The target is a DUF3081 domain-containing protein from Aeromonadales, and the sequence used here may represent just one of its domains.

Target sequence: MQNELDNRIILEVFDKIRRFGEPYEDGHMLEGIVAKSDFDGYSVVLEGSGVTLQLNFHQSYHFEYATTGLKDQFMAKVEYIHRHFNES

The binder is an antibody Fv, which starts as: VH: QVELVQSGAEVKKPGESLKISCKGSGYNFTSTLIGWVRQAPGKGLEWMGIIFPGDGDTRYSPSFQGQVTISADKSISTAYLQWSSLKASDTAMYYCATTVTSEDKGQYWGQGTLVTVSS VL: DIALTQPASVSGSPGQSITISCTGTSSDFREIQFVSWYQQHPGKAPKLMIYDDSKRASGVSNRFSGSKSGNTASLTISGLQAEDEADYYCSSLDILKIVRVFGGGTKLTVL

Predicted structure:
Amino acid sequence: MQNELDNRIILEVFDKIRRFGEPYEDGHMLEGIVAKSDFDGYSVVLEGSGVTLQLNFHQSYHFEYATTGLKDQFMAKVEYIHRHFNES
Amino acid sequence: QVELVQSGAEVKKPGESLKISCKGSGYNFTSTLIGWVRQAPGKGLEWMGIIFPGDGDTRYSPSFQGQVTISADKSISTAYLQWSSLKASDTAMYYCATTVTSEDKGQYWGQGTLVTVSS
Amino acid sequence: DIALTQPASVSGSPGQSITISCTGTSSDFREIQFVSWYQQHPGKAPKLMIYDDSKRASGVSNRFSGSKSGNTASLTISGLQAEDEADYYCSSLDILKIVRVFGGGTKLTVL
């Protein structure tokens, strides 16, 4: 059973980057993480520092990264965004 | 070259079952979603639900949950919309649609299947 | 649940600009997101015009533009032409529930 990562957290972070981030190419960027989607929003992508996280609507996800260290740094930023950028 | 071809129009009576089809070609059928959209005569569009044919995962609009079945047979690149017992209020045009994100990127719609349910 | 409200009809003359509004309400009070706009001519399937609030679909004229502010999305058509006469639908996706809804549609008449 895959999933030490809650897909809901990924989607919430994606939403926060779109709301609080700055426009960047075909997406938005917040805290060095770029959020992109397909035409209708059913497939979403988070990217930063050579790490790519893709989530499809059926909630399987796929990472691409050169090292575990880069993945861990990326996930630390994802968690940071998840905890912050709330209505305060 | 991407194409969604739907089954022909249907004339049915209340209480009958029905299964209509949407066949995809020109792309990798299992790599995309198929959505179903209803449009009653003279009315607007209603999203019914989606399926990912690769693993059969489905999601329904709350308005259609339990009212229809969405399925797919990936061996013949075909998605289905099915009723166990039709009602007159099921009279509508039904569209399938997909989004292709690789070669020939875009959103593609079937031609529609008109379902008429009357006594 | 999200509901999207559009005016039933709008009209304009050739060469004018018009704007079609789409206002959302939601039981969980979240703003609408992933707004798309579809054009539908009589007897034809809908065609995607705008996605992700403001991005034009491939092959769509730059006369079509989309925007969103808060819970109101807008489709603006500049330089109206006779072929723009059609029904227009907005839609929104709730990415957390994976549920899409359409607005009621707006009939555009070009006088």

The site centres on two target loops, one carrying F39, D40, G41 and Y42, the other F57 and H58. Beside them, a helix presents L11, F14 and R18. The antibody's heavy chain (HC) meets the loops, while its light chain (LC) spans both loops and helix. Antibody residues always carry a chain label, and unlabelled residues belong to the target. Numbering runs sequentially along each chain. All structures and binding effects described here come from computation rather than experiment. Each trial is made from, and compared with, the best design so far, called the parent.

In trial 1, HC F52→Y / LC S36→Y is predicted to leave binding about the same. In CDR-L1, the serine hardly reaches F39, whereas the tyrosine lies against D40 and hydrogen-bonds to the backbone of F39 and D40. In CDR-H2, however, the phenylalanine's contact with F57 disappears, and its replacement finds no steady partner. Gain and loss may offset each other.

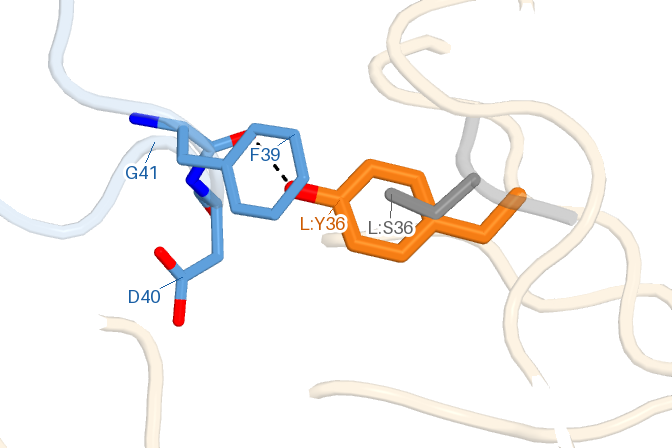
LC S36→Y, with the old side chain in gray, the new one in orange, and target residues F39, D40 and G41 in blue. In every panel, a dashed line is a polar contact in that particular model; the discussion ignores those that don't recur across predictions.

Trial 2, HC T101→A / LC L96→E, is predicted to weaken binding. In the parent, the CDR-H3 threonine only grazes D38, and the CDR-L3 leucine rests on L11. The variant cannot be placed reliably on the target. A charge replacing a hydrophobic contact is a plausible cause, although neither mutation is tested alone.

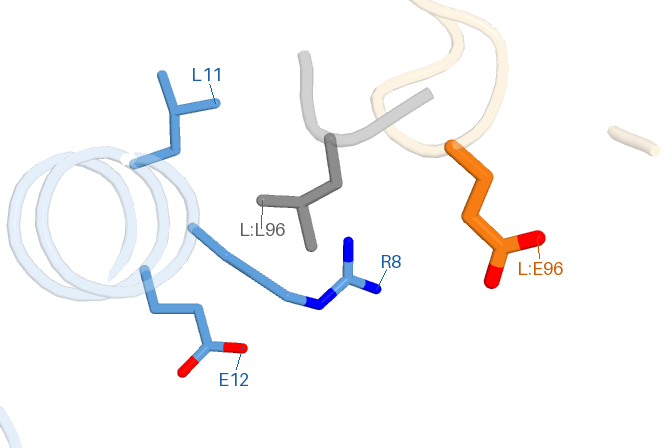
LC L96→E, laid onto the parent's pose, with R8, L11 and E12.

Trial 3 makes LC I98→K, with little change in predicted binding. The CDR-L3 isoleucine touches Y42 and F57. Lysine keeps both contacts, as its long hydrocarbon stem allows, and adds a hydrogen bond to the Y42 backbone. Elsewhere, HC D57 gains contact with F57 while HC K105 loses F39, so the changes may balance.

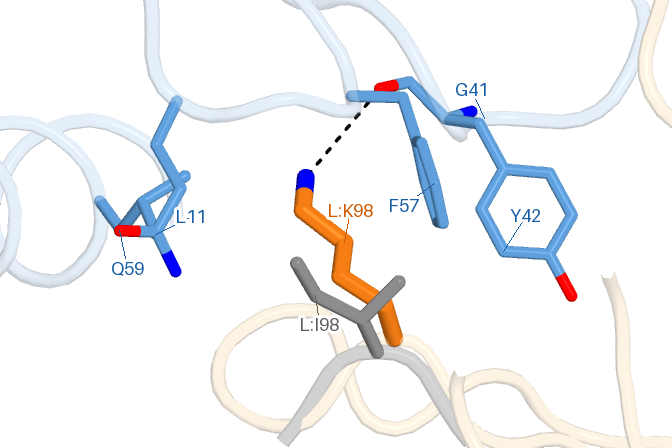
LC I98→K beside G41, Y42 and F57.

HC F52→S, in trial 4, is likewise predicted to be neutral. The serine still touches F57, as the phenylalanine does, and also hydrogen-bonds to Q59. An aromatic ring therefore appears dispensable at this CDR-H2 position.

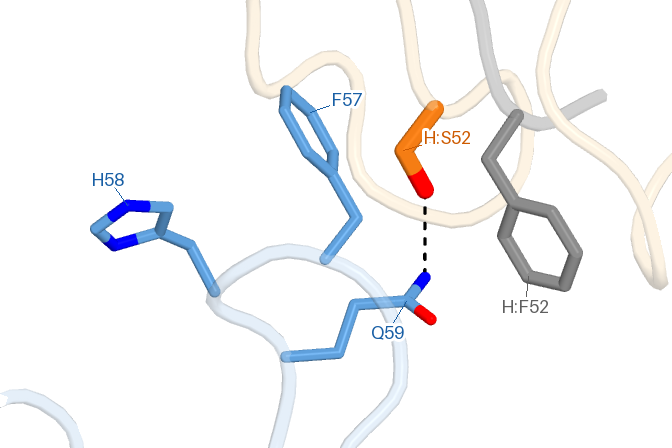
HC F52→S with F57, H58 and Q59.

In trial 5, HC L33→V leaves predicted binding essentially unchanged. This CDR-H1 residue sits against Y42 and F57, and valine reaches both despite having one carbon fewer. The aromatic pair seems to accept either branched hydrophobic side chain.

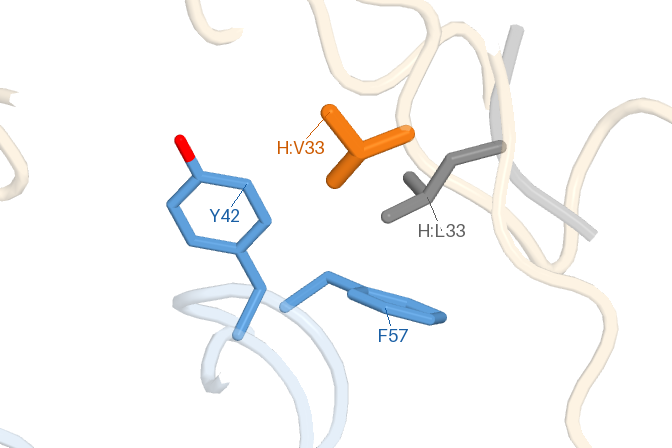
HC L33→V next to Y42 and F57.

Trial 6 introduces LC Y51→L, which is predicted neither to strengthen nor to weaken binding. The framework tyrosine lies against F39. Leucine preserves that contact and also meets D40, which gains a hydrogen bond from LC S36. Nonpolar cover for F39 may matter more here than the ring or its hydroxyl.

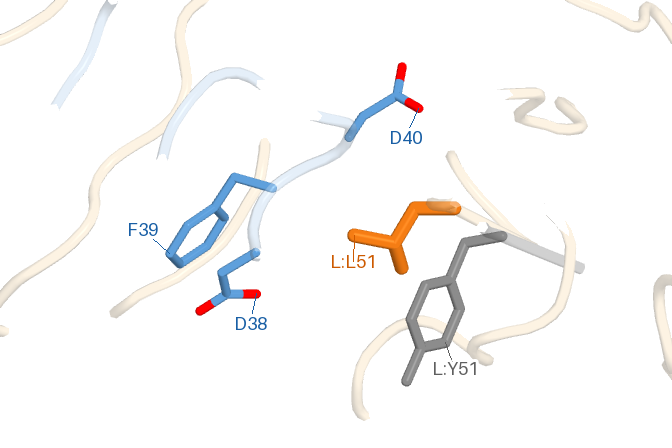
LC Y51→L near D38, F39 and D40.

The pair in trial 7, LC D52→E / LC R100→Q, is predicted to weaken binding. In the parent, the CDR-L2 aspartate forms a salt bridge with R18, and the CDR-L3 arginine hydrogen-bonds to Y42 and the D40 backbone. No dependable model of the variant complex emerges. Glutamate keeps the charge but moves it outward, while glutamine has less reach and fewer donors than arginine. Either could disturb a closely fitted polar contact.

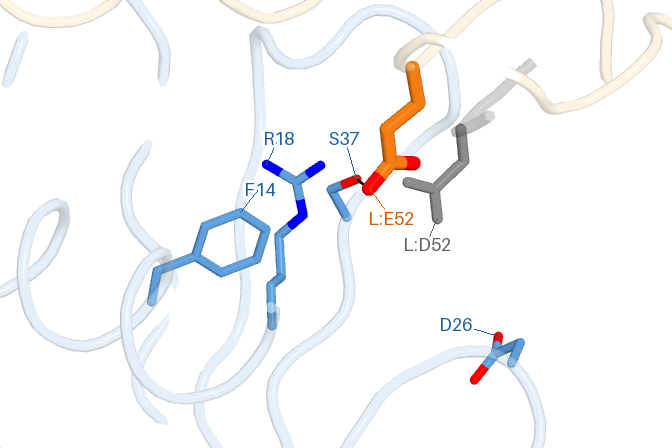
LC D52→E with F14, R18, D26 and S37.

Trial 8 combines LC Y51→L / LC L93→N and is also predicted to weaken binding. The variant's position on the target is uncertain, but the parent uses LC Y51 to cover F39 and LC L93 to cover G41 and Y42. Since LC Y51→L is neutral alone, suspicion falls on the asparagine or on the combination. A polar amide is probably a poor substitute for leucine against a glycine and an aromatic ring.

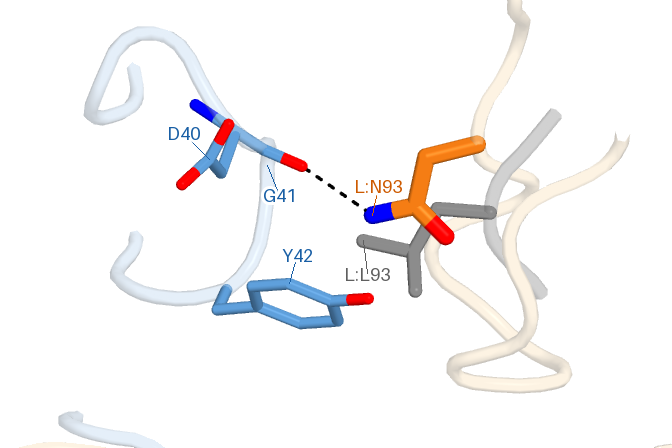
LC L93→N beside D40, G41 and Y42.

Predicted binding holds steady with HC D57→V in trial 9. The CDR-H2 aspartate touches H58, whereas valine touches Q59. Giving up the charge and exchanging one neighbour for another appears to be an even trade.

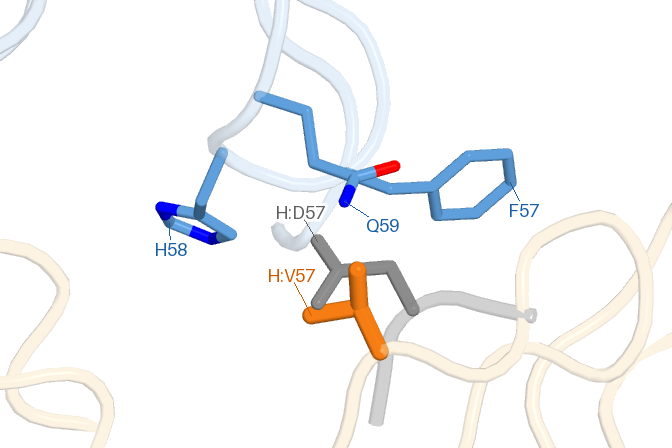
HC D57→V near F57, H58 and Q59.

In trial 10, LC I95→E is predicted to weaken binding. The CDR-L3 isoleucine rests against F14 on the helix, and with glutamate the complex cannot be modelled with confidence. Here a single mutation is responsible. The likely reason is that it removes a hydrophobic contact and puts a strongly hydrated carboxylate against a nonpolar surface.

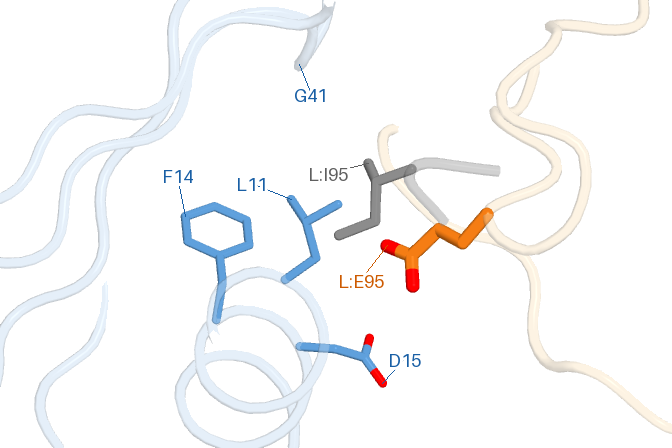
LC I95→E, superimposed on the parent's pose, with L11, F14, D15 and G41.

Trial 11, HC Q107→R, has no appreciable effect on predicted binding. The CDR-H3 glutamine only brushes F39 and D40, while arginine forms a salt bridge with D40. Meanwhile LC K55 loses its hydrogen bond to the D26 backbone. That loss, or the cost of stripping water from the charges, may cancel the benefit. The starting design remains the parent.

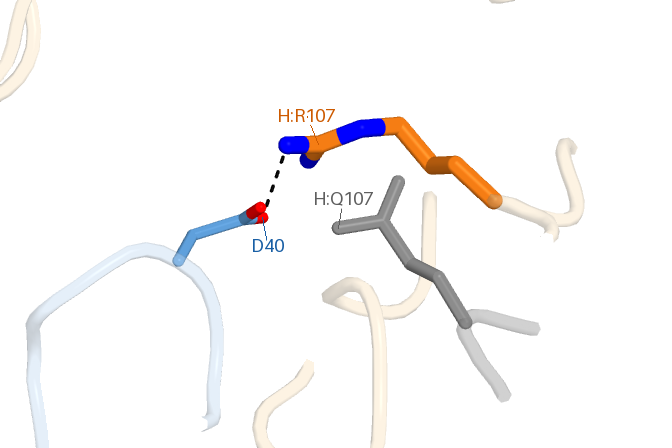
HC Q107→R and D40.

In trial 12, HC T101→E / LC L96→F is predicted to strengthen binding. Where leucine meets only L11, phenylalanine spreads across R8, L11 and E12 on the helix. The glutamate replaces threonine's marginal contact with D38 by a fuller one and hydrogen-bonds to the F39 backbone, though its charge lies close to the like charge of D38. Broader packing and the new bond may outweigh that repulsion, but the two contributions cannot be separated. Both mutations are carried forward.

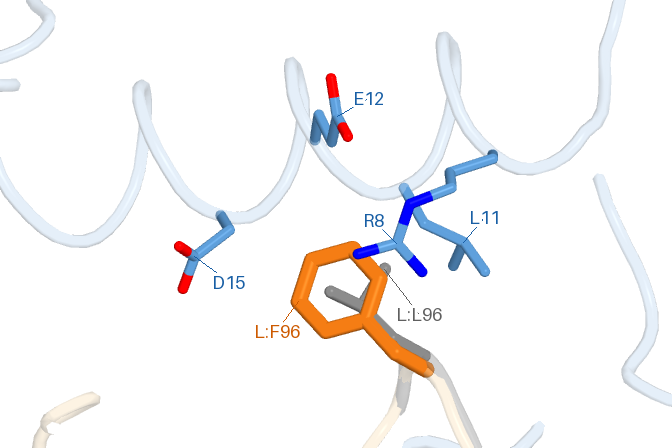
LC L96→F with R8, L11, E12 and D15.

Trial 13 applies HC D55→L / HC R59→T to the new parent, and predicted binding stays about level. The aspartate touches and hydrogen-bonds to H58, while leucine makes no lasting contact. The arginine lies against F57, which threonine scarcely reaches. The contacts do not explain why these CDR-H2 losses are tolerated, and the parent is retained.

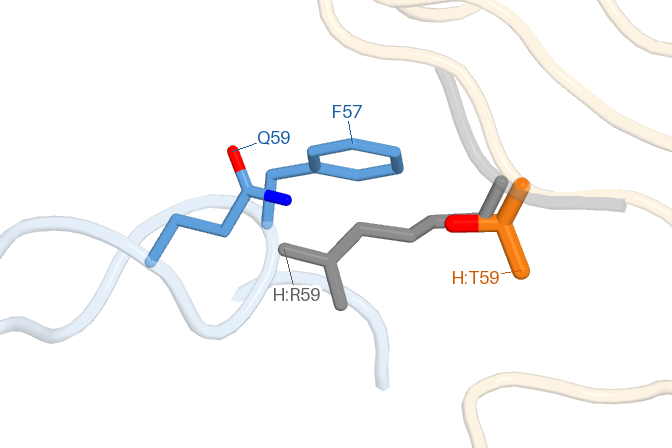
HC R59→T near F57 and Q59.

HC F52→S returns in trial 14 and is now predicted to strengthen binding. In this parent the phenylalanine touches both F57 and H58. Serine keeps only F57, and LC I98 gains contact with H58. Removing the ring may let the target loop settle differently between the chains. Because the same mutation is neutral in trial 4, its benefit appears to depend on the changes from trial 12. The serine joins the parent.

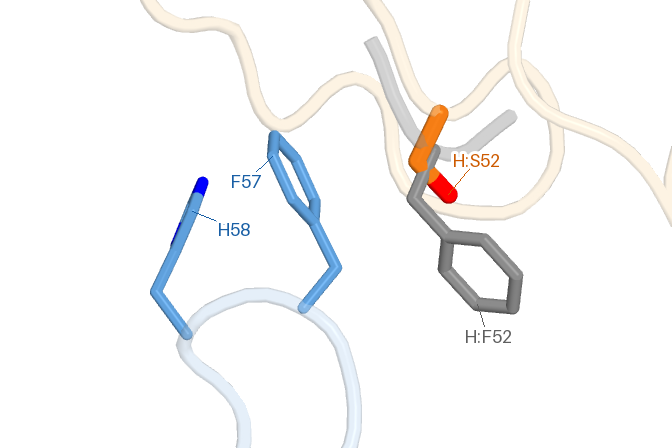
HC F52→S beside F57 and H58.

Trial 15 repeats LC I98→K, which this time is predicted to strengthen binding. Isoleucine touches Y42, F57 and H58. Lysine retains only Y42 but hydrogen-bonds to its backbone, and HC R59 gains a hydrogen bond to the F57 backbone. The lysine's bond also forms in neutral trial 3, so it is unlikely to explain the gain alone. The altered surroundings, including the HC R59 bond, may make the difference. This variant becomes the parent.

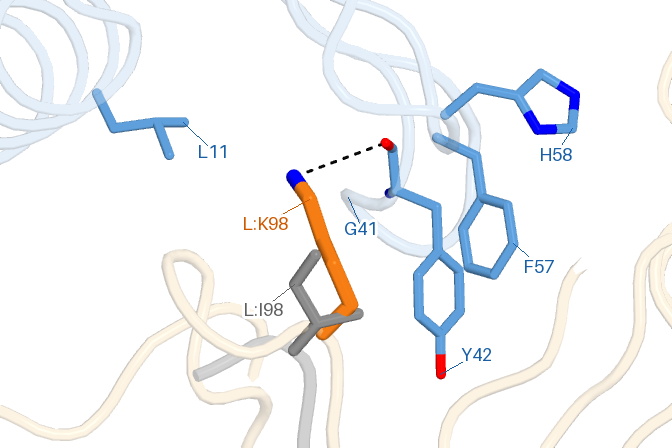
LC I98→K with Y42, F57 and H58.

In trial 16, LC F96→N is predicted to weaken binding. The ring covers L11 and E12, whereas the asparagine residue leaves these contacts and hydrogen-bonds through its own backbone to Q59. Neither that bond nor a new contact between LC K98 and F57 appears to make up for the lost packing on the helix. The phenylalanine stays.

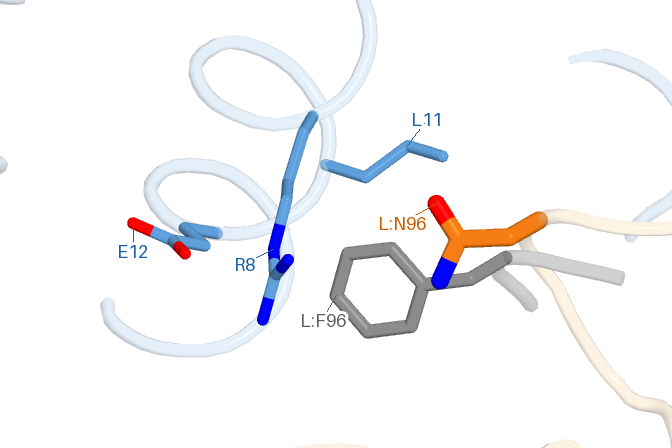
LC F96→N with R8, L11 and E12.

The best design overall is that of trial 15, carrying HC F52→S / HC T101→E / LC L96→F / LC I98→K. Together, these mutations are predicted to strengthen binding greatly over the start, and the interface is modelled with confidence.

Its sequence is: VH: QVELVQSGAEVKKPGESLKISCKGSGYNFTSTLIGWVRQAPGKGLEWMGIISPGDGDTRYSPSFQGQVTISADKSISTAYLQWSSLKASDTAMYYCATTVESEDKGQYWGQGTLVTVSS VL: DIALTQPASVSGSPGQSITISCTGTSSDFREIQFVSWYQQHPGKAPKLMIYDDSKRASGVSNRFSGSKSGNTASLTISGLQAEDEADYYCSSLDIFKKVRVFGGGTKLTVL

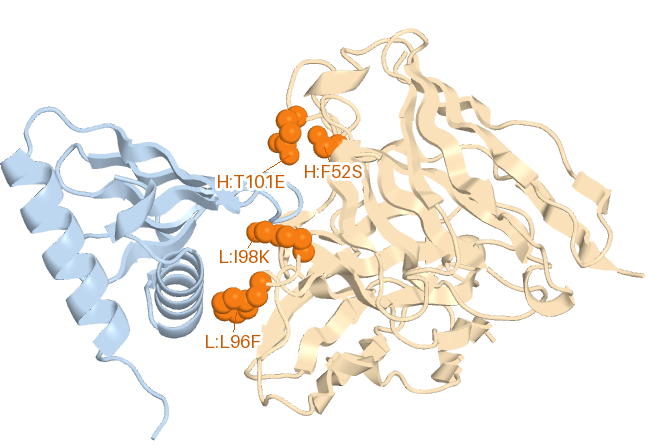
The whole final complex, with the target in pale blue, the antibody in pale orange and the side chains that differ from the start as orange spheres.

Along the target's helix, the predictions favor hydrophobic side chains in CDR-L3: phenylalanine at LC 96 over L11 and E12, and isoleucine at LC 95, which touches F14 at the start and L11 in the best design. Nearby, the acidic LC D52 and LC D53 pair with R18.

At the loops, they favor nonpolar cover for the aromatic rings combined with hydrogen bonds to the backbone. LC Y51 covers F39, LC L93 covers G41 and Y42, and HC L33 and HC I50 meet Y42 and F57. HC E101, LC R100, LC K98 and HC R59 bond to the backbone of F39, D40, Y42 and F57, respectively, although the last of these side chains appears replaceable in an earlier parent. Valine at HC 33 and leucine at LC 51 are each tolerated in the starting design. A small serine at HC 52 and a lysine at LC 98 help only once other mutations are present, so a neutral result is worth revisiting when the parent changes.

The predictions argue against glutamate at LC 95 and asparagine at LC 96. With less certainty, because the evidence comes from paired mutations, they also discourage glutamate at LC 96, asparagine at LC 93, and changing LC D52 and LC R100 together.